Client: How does an antibody grip a patch rich in leucines, yet interrupted by charges and backbone groups that need hydrogen-bond partners? That is the problem on this PilZ domain-containing protein from Geobacteraceae.

The target: MYKEKRNFARLALHAKANIHVDDEMVEAEVENLSMKGVFVTSARKMEIEDKVSVTIYHTLTPQILCDLKAKVVRVTDRGMGLQFEKTLLD

The starting Fv: VH: EVQLLESGGGLVQPGGSLRLSCAASGFIDIFHAMSWVRQAPGKGLEWVSTIYAVFGKTYDAESVKGRFTISRDNSKNTLYLQMNSLRAEDTAVYYCAKGFPSDKSILASRTFDPWGQGTLVTVSS VL: QSALTQPRSVSGSPGQSVTISCTGTRSDIGGSNYVSWYQQHPGKAPKVIIYDDSNRPSGVPDRFSGSKSGNTASLTISGLQAEDEADYYCSARAGSVILFGGGTKVTVL

Computed backbone of the complex, before any changes:
């Protein structure tokens, strides 16, 4: 079950992300991405309830996969979970 | 640059099954959605199904839900439509189409370009 | 019945302008839902001519313009030419569903 998704998830997990809050920018890597949110790994973390802008880049080109507003809903040692204000299909 | 070629259409009886293929020339980015859109003879365009491969999500029109299954083999650069329990109203040219890239939202493409040439499915006794 | 309503046909002489309307509900086409327009010549696959309400892909002449106001999108073809004779479809994504208009035949007189 979980192993059969590895190649698909690993392509998503290699995407770069930039997270903007006010005048600050944090470089991060996507670990997992869904229609409703993203978990990124990052040395620097924001605080829960912070509102941010998230730009996720294509893994092989400079194209932007998405650029959405989000809220920090989870913080861990490795990174943070971001919930999109609107789903990717909204 | 990307070109799409549908195949697998033909004449089938009501209640029968048919599998359509869409071969892509060139690299199809797994982040772009792929869709099937059909057009009955002399009629307009009707969306059939979309796959968002990166999320493992598929969405079907109500008229085909439960009967048609979209799938994608990324290693073969090929999109499929499995059509079961076919009805006369499924008679149409079936196009495959690739999500059109947008600078800000390629994951949730809402526009299709390019389209294939179409393959005709005729459901008749 | 199409979820997006278009006139069945419009016509104009060469050099004139024609406008095709595309009307739906607020949830289907209003607000932040974007509209695309496709051109389809007889026997050919559709080709996108407008995306995200008003943008033209590379290679589409600037005589094609799109706009949206409220729940109505419009495609305008100015300086009408013989090759513009085709069927035109509007389209919108409403959530996970893709909608098409019924299509409009443009005739060049």
């Amino acid at each position: 079950m979980y192993k059969e998704k590895r190649n698909f998830a690993r392509l998503a997990l290699h995407a770069k992300a930039n997270i903007h809050v006010d005048d600050e920018m944090v470089e991060a890597e996507v670990e997992n991405l869904s229609m409703k949110g993203v978990f990124v790994t990052s040395a620097r973390k924001m605080e829960i309830e912070d509102k941010v802008s998230v730009t996720i880049y294509h893994t092989l080109t400079p194209q932007i996969l998405c650029d959405l507003k989000a809220k920090v809903v989870r913080v861990t040692d490795r990174g943070m979970g971001l919930q999109f204000e609107k789903t990717l299909l909204d | 640059e990307v070109q799409l070629l549908e195949s697998g259409g033909g004449l089938v009886q009501p209640g029968g099954s048919l599998r359509l293929s869409c071969a892509a020339s060139g690299f199809i980015d797994i982040f772009h959605a792929m869709s099937w859109v059909r057009q009955a003879p002399g009629k307009g365009l009707e969306w059939v199904s979309t796959i968002y491969a990166v999320f493992g999500k598929t969405y079907d029109a109500e008229s085909v839900k439960g009967r048609f299954t979209i799938s994608r083999d990324n290693s073969k650069n090929t999109l499929y439509l499995q059509m079961n329990s076919l009805r006369a109203e499924d008679t149409a040219v079936y196009y495959c189409a690739k999500g059109f890239p947008s600078d800000k939202s390629i994951l949730a493409s809402r526009t299709f370009d390019p389209w294939g040439q179409g393959t005709l499915v005729t459901v008749s006794s | 019945q199409s979820a997006l309503t278009q006139p069945r046909s419009v016509s104009g002489s060469p050099g004139q302008s024609v406008t095709i309307s595309c009307t739906g509900t607020r949830s289907d086409i209003g607000g932040s839902n974007y509209v695309s327009w496709y051109q389809q010549h007889p026997g050919k696959a559709p080709k996108v001519i407008i995306y995200d309400d008003s943008n033209r892909p590379s290679g589409v002449p600037d005589r094609f313009s799109g706009s949206k106001s409220g729940n109505t999108a419009s495609l305008t073809i100015s300086g009408l030419q013989a090759e513009d004779e085709a069927d035109y479809y509007c389209s919108a994504r409403a959530g996970s569903v893709i909608l098409f208009g019924g299509g409009t035949k443009v005739t060049v007189l």

Consultant: Every structure and binding outcome here is computed, not measured. H: and L: mark the binder's heavy and light chains, each numbered sequentially. Each candidate is built on, and compared with, the best design so far, called the template.

Client: What does H:I106R do in CDR-H3?

Consultant: It underperforms in silico by a wide margin. H:Ile106 rests against target Leu65 and hydrogen-bonds to it, backbone to backbone. With arginine, no reliable complex emerges, perhaps because a long, charged side chain suits that greasy spot poorly.

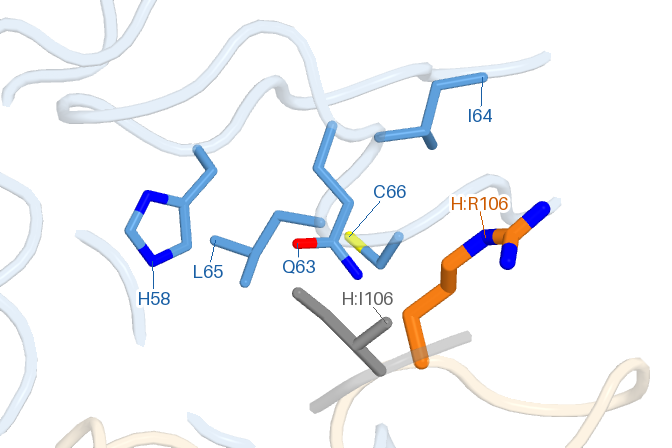
H:I106R near target His58, Ile64 and Leu65, with the old side chain gray, the new orange and the target blue. Here and below, any dashes link polar atoms that lie close in one sampled model; the description keeps to bonds found in a majority of the models.

Client: And H:G56V, in CDR-H2?

Consultant: It ties in silico, so the template stays. Glycine has no stable contact, and valine only grazes target Ala9, apparently burying too little to matter.

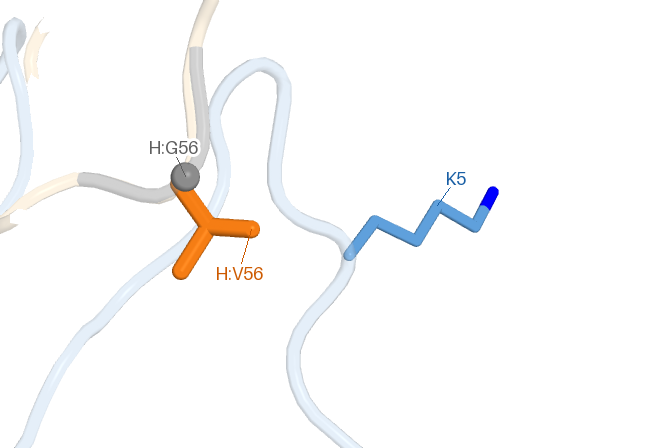
H:G56V with target Lys5.

Client: What about the smaller H:G56A?

Consultant: Predicted binding is again level. Alanine finds no lasting partner. H:Phe55 picks up target Phe8, while H:Lys104 loses its salt bridge to target Asp67.

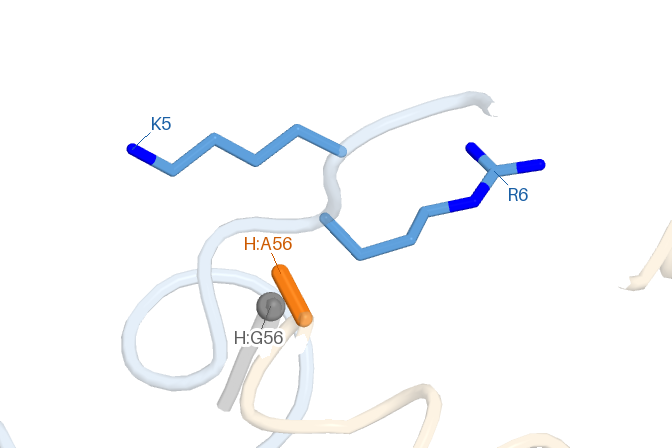
H:G56A with target Lys5 and Arg6.

Client: How does H:S102D fare in CDR-H3?

Consultant: It matches the template in silico. Neither residue holds onto the target, so the charge probably faces solvent. H:Ile106 gains target His58 as H:Tyr52 releases target Met35.

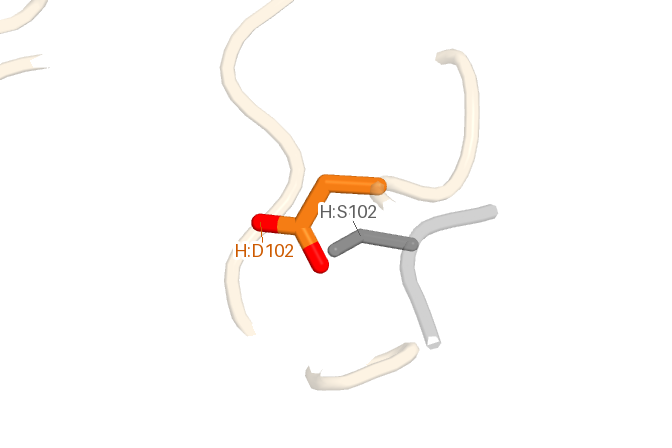
H:S102D, with no target residue close enough to draw.

Client: Suppose H:F55Y in CDR-H2 joins H:L107S in CDR-H3?

Consultant: The pair underperforms badly in silico. In the template, H:Phe55 nestles among target Leu33, Ser34, Met35 and Leu88, while H:Leu107 meets target Leu65 through side chain and backbone. The candidate has no dependable pose. Both substitutions put hydroxyls into oily surroundings, and either could be responsible.

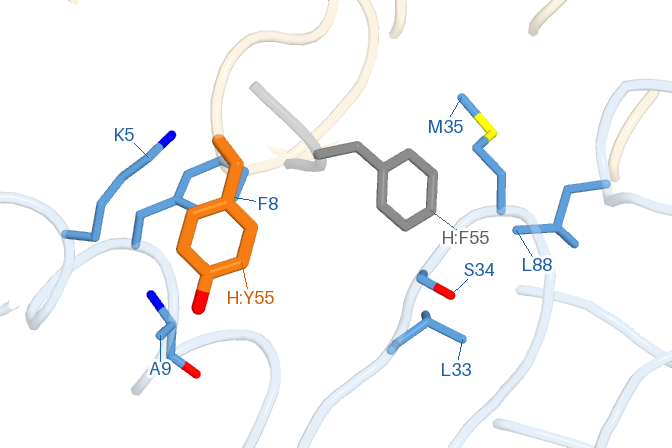
H:F55Y, laid onto the template's pose, near target Leu33, Ser34, Met35 and Leu88.

Client: And H:F31I in CDR-H1 with H:F55H?

Consultant: In silico, this candidate heavily underperforms. H:Phe31 normally covers target His58 and Leu65, and the new binding mode is too uncertain to read. Isoleucine gives up a flat ring and histidine makes the other ring polar, but their effects cannot be separated.

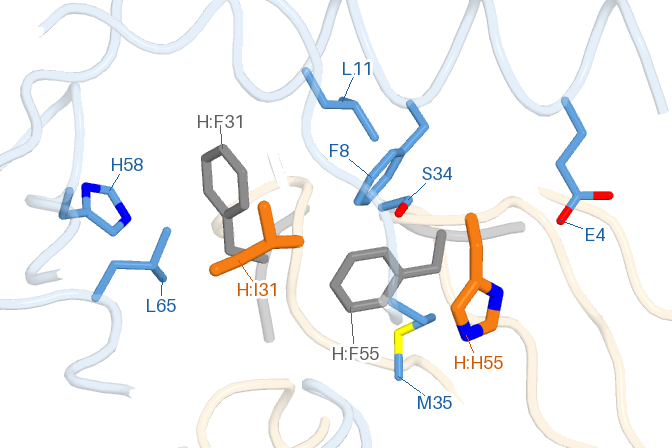
H:F31I and H:F55H near target Ser34, Met35, His58 and Leu65.

Client: What happens with H:Y59R in CDR-H2?

Consultant: The computed result is about even. Tyrosine lies against target Leu89, which arginine merely brushes, and H:Tyr52 loses target Met35. These contacts seem dispensable.

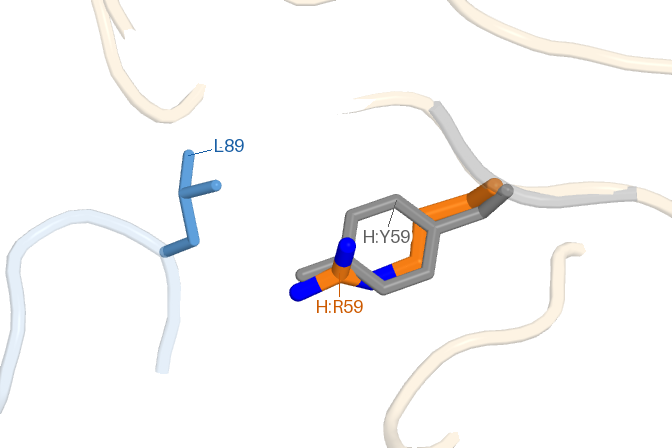
H:Y59R with target Leu89, the old binder laid onto the new pose.

Client: And arginine through H:G56R?

Consultant: It neither outperforms nor underperforms in silico. Like glycine, arginine forms no persistent contact, suggesting room to spare. The salt bridge from H:Lys104 to target Asp67 again disappears without evident cost.

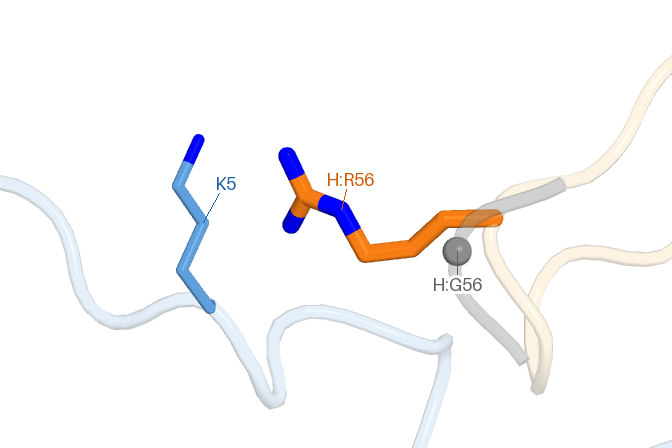
H:G56R with target Lys5.

Client: In CDR-L3, what does L:R93K do?

Consultant: It outperforms in silico and becomes the template. Lysine keeps arginine's hydrogen bond to the backbone of target Leu89 but no longer presses against that residue. H:Phe55 now reaches Leu89, and H:Ile106 gains target Ile64. Meanwhile H:Tyr52 loses target Met35, H:Tyr59 loses Leu89, and the H:Lys104 salt bridge opens. The slimmer donor may let its neighbors settle better.

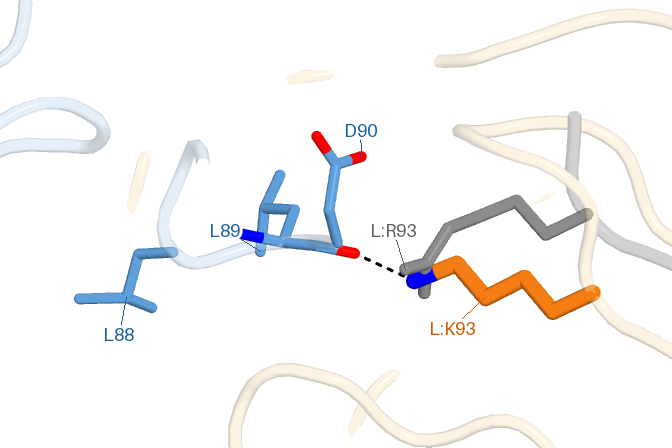
L:R93K with target Leu88, Leu89 and Asp90.

Client: How about H:F55W?

Consultant: Tryptophan underperforms sharply in silico. Phenylalanine fits among target Leu33, Ser34, Met35, Leu88 and Leu89, whereas the larger ring yields no trustworthy pose. Together with the tyrosine and histidine candidates, this suggests a snug site that prefers a plain phenyl ring.

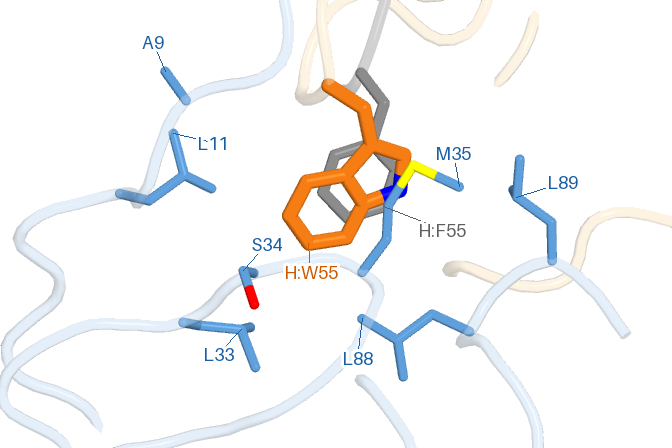
H:F55W near target Leu33, Met35, Leu88 and Leu89.

Client: And H:V54M in CDR-H2 with H:K104V in CDR-H3?

Consultant: Together they underperform severely in silico. H:Val54 only skims target Leu11, and H:Lys104 skims target Ile64, Cys66 and Asp67, yet the candidate cannot be placed with confidence. Such light contacts do not explain the drop or reveal which substitution causes it.

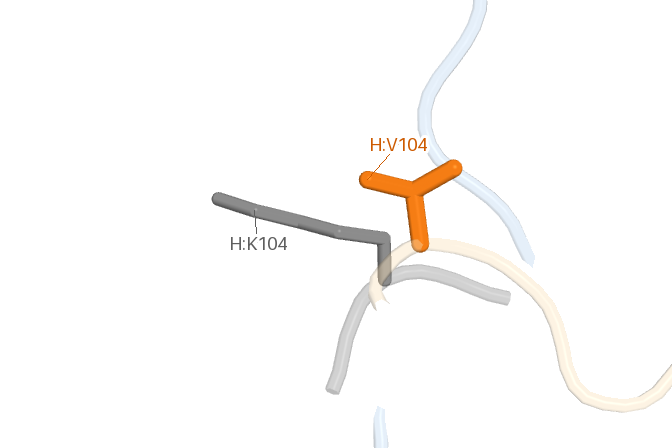
H:K104V, with no target residue within drawing range.

Client: What of H:D103Y in the same CDR-H3 loop?

Consultant: It draws level in silico, leaving the template unchanged. Aspartate just reaches target Ile64, and tyrosine finds no steady partner, so its ring probably goes unused. H:Ile106 trades Ile64 for target His58.

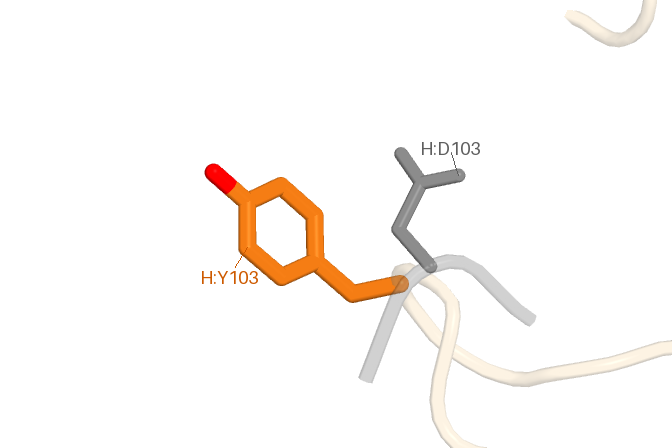
H:D103Y, with no target residue near enough to show.

Client: Further along that loop, what does H:A108Q give?

Consultant: A candidate that outperforms in silico and takes over as template. Alanine sits against target Leu89, while glutamine lightly touches target Asp67, Leu68 and Leu88. H:Leu107 gains Leu89 and H:Ile106 gains target His58, though H:Phe55 loses Leu89 and L:Ser32 loses a hydrogen bond to target Lys86. A longer, polar side chain may suit this mixed surface, but the contacts give no decisive reason.

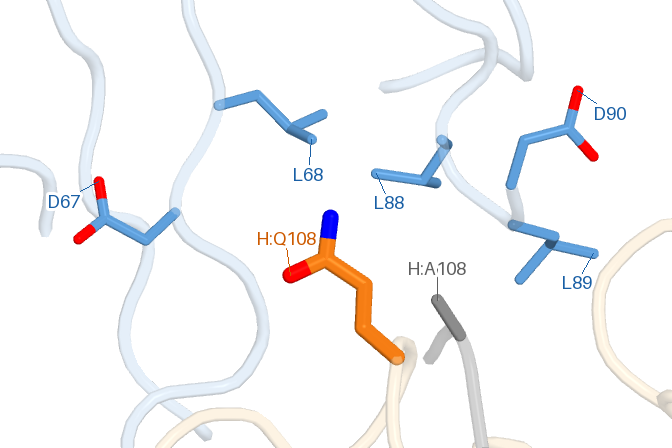
H:A108Q with target Asp67, Leu68, Leu88 and Leu89.

Client: What if H:K104P accompanies H:I106S?

Consultant: That combination greatly underperforms in silico. H:Lys104 only grazes target Ile64, but H:Ile106 lies against target His58, Gln63, Ile64 and Leu65, pairing its backbone with the last two. No convincing pose remains. Serine removes hydrophobic bulk, and proline restricts the loop and lacks a backbone NH, so either could unsettle that pairing.

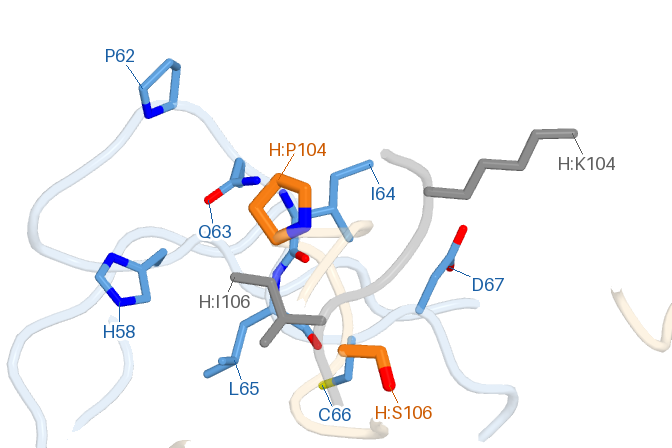
H:K104P and H:I106S, laid onto the template's pose, near target His58, Ile64, Leu65 and Asp67.

Client: And H:S105L with H:I106F?

Consultant: In silico they underperform by a long way. H:Ser105 hydrogen-bonds to the backbone of target Leu65, whereas leucine only brushes target Ile64 and Leu65. Phenylalanine keeps both backbone bonds of H:Ile106 but loses its packing against Ile64, and H:Leu107 releases target Leu89. Added bulk at either position may spoil the fit.

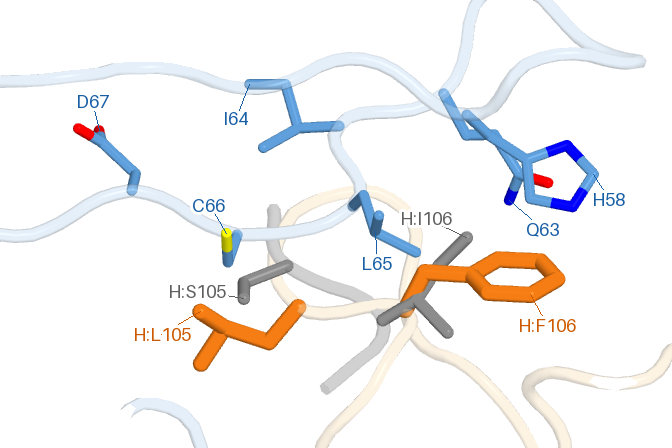
H:S105L and H:I106F near target His58, Gln63, Ile64 and Leu65.

Client: What about H:F100K with H:S105G, both in CDR-H3?

Consultant: This candidate strongly outperforms in silico and becomes the template. Neither residue at H:100 has a stable target contact. Glycine gives up serine's hydrogen bond and lightly touches target Ile64, Leu65 and Cys66. H:Lys104 now packs against target Asp67 and forms a backbone hydrogen bond with it, while H:Phe55 regains target Leu89. Packing is lost between H:Phe31 and target Leu11, H:Ile106 and Ile64, and H:Leu107 and Leu89.

Glycine may let the loop extend its backbone pairing. Since the serine bond is lost here too, crowding looks the likelier problem for leucine at this position. Still, H:F100K could also reshape the loop, so neither substitution earns sole credit.

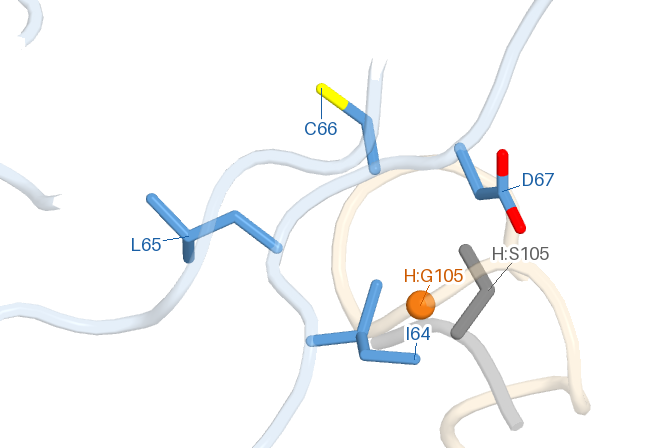
H:S105G with target Ile64, Leu65, Cys66 and Asp67.

Client: Which design comes out best overall?

Consultant: That last one, carrying L:R93K, H:A108Q, H:F100K and H:S105G. It far outperforms the start in silico, with a confidently predicted interface.

Its sequence: VH: EVQLLESGGGLVQPGGSLRLSCAASGFIDIFHAMSWVRQAPGKGLEWVSTIYAVFGKTYDAESVKGRFTISRDNSKNTLYLQMNSLRAEDTAVYYCAKGKPSDKGILQSRTFDPWGQGTLVTVSS VL: QSALTQPRSVSGSPGQSVTISCTGTRSDIGGSNYVSWYQQHPGKAPKVIIYDDSNRPSGVPDRFSGSKSGNTASLTISGLQAEDEADYYCSAKAGSVILFGGGTKVTVL

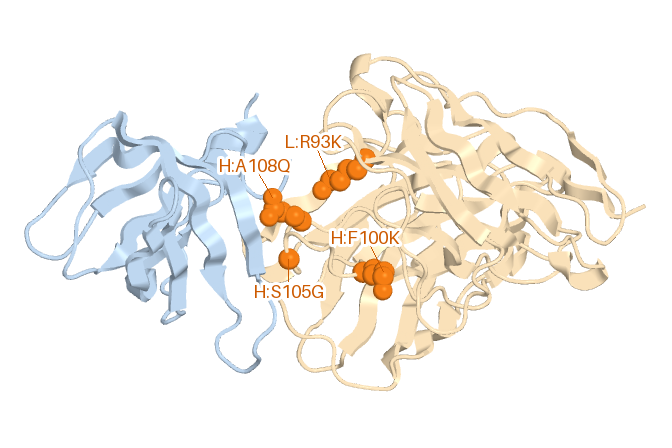
The final complex, with the target pale blue, the binder pale orange and side chains that differ from the start as orange spheres.

Client: So what does this target want from a binder?

Consultant: The predictions favor backbone pairing along the target's Ile64 to Asp67 stretch, supported by well-fitted hydrophobic side chains. H:Lys104, H:Ile106 and H:Leu107 supply the pairing, with the latter two covering target Leu65. H:Phe31 lies over target His58 and Leu65, and H:Phe55 fills the site around target Leu33, Met35, Leu88 and Leu89.

Around these, the models favor polar partners: H:Gln108 for the backbone of target Asp67, L:Lys93 for that of target Leu89, H:Asp29 for target His58 and L:Ser32 for target Lys86. Glycine at H:105 is favored together with lysine at H:100. The H:Lys104 salt bridge is present in the final model but appears optional.

Avoid arginine at H:106 and tryptophan at H:55, and be wary of other replacements there, or at H:31, H:54, H:104 and H:107, although that evidence comes from paired substitutions. Positions H:56, H:59, H:102 and H:103 tolerate the substitutions tried but offer no predicted gain in binding.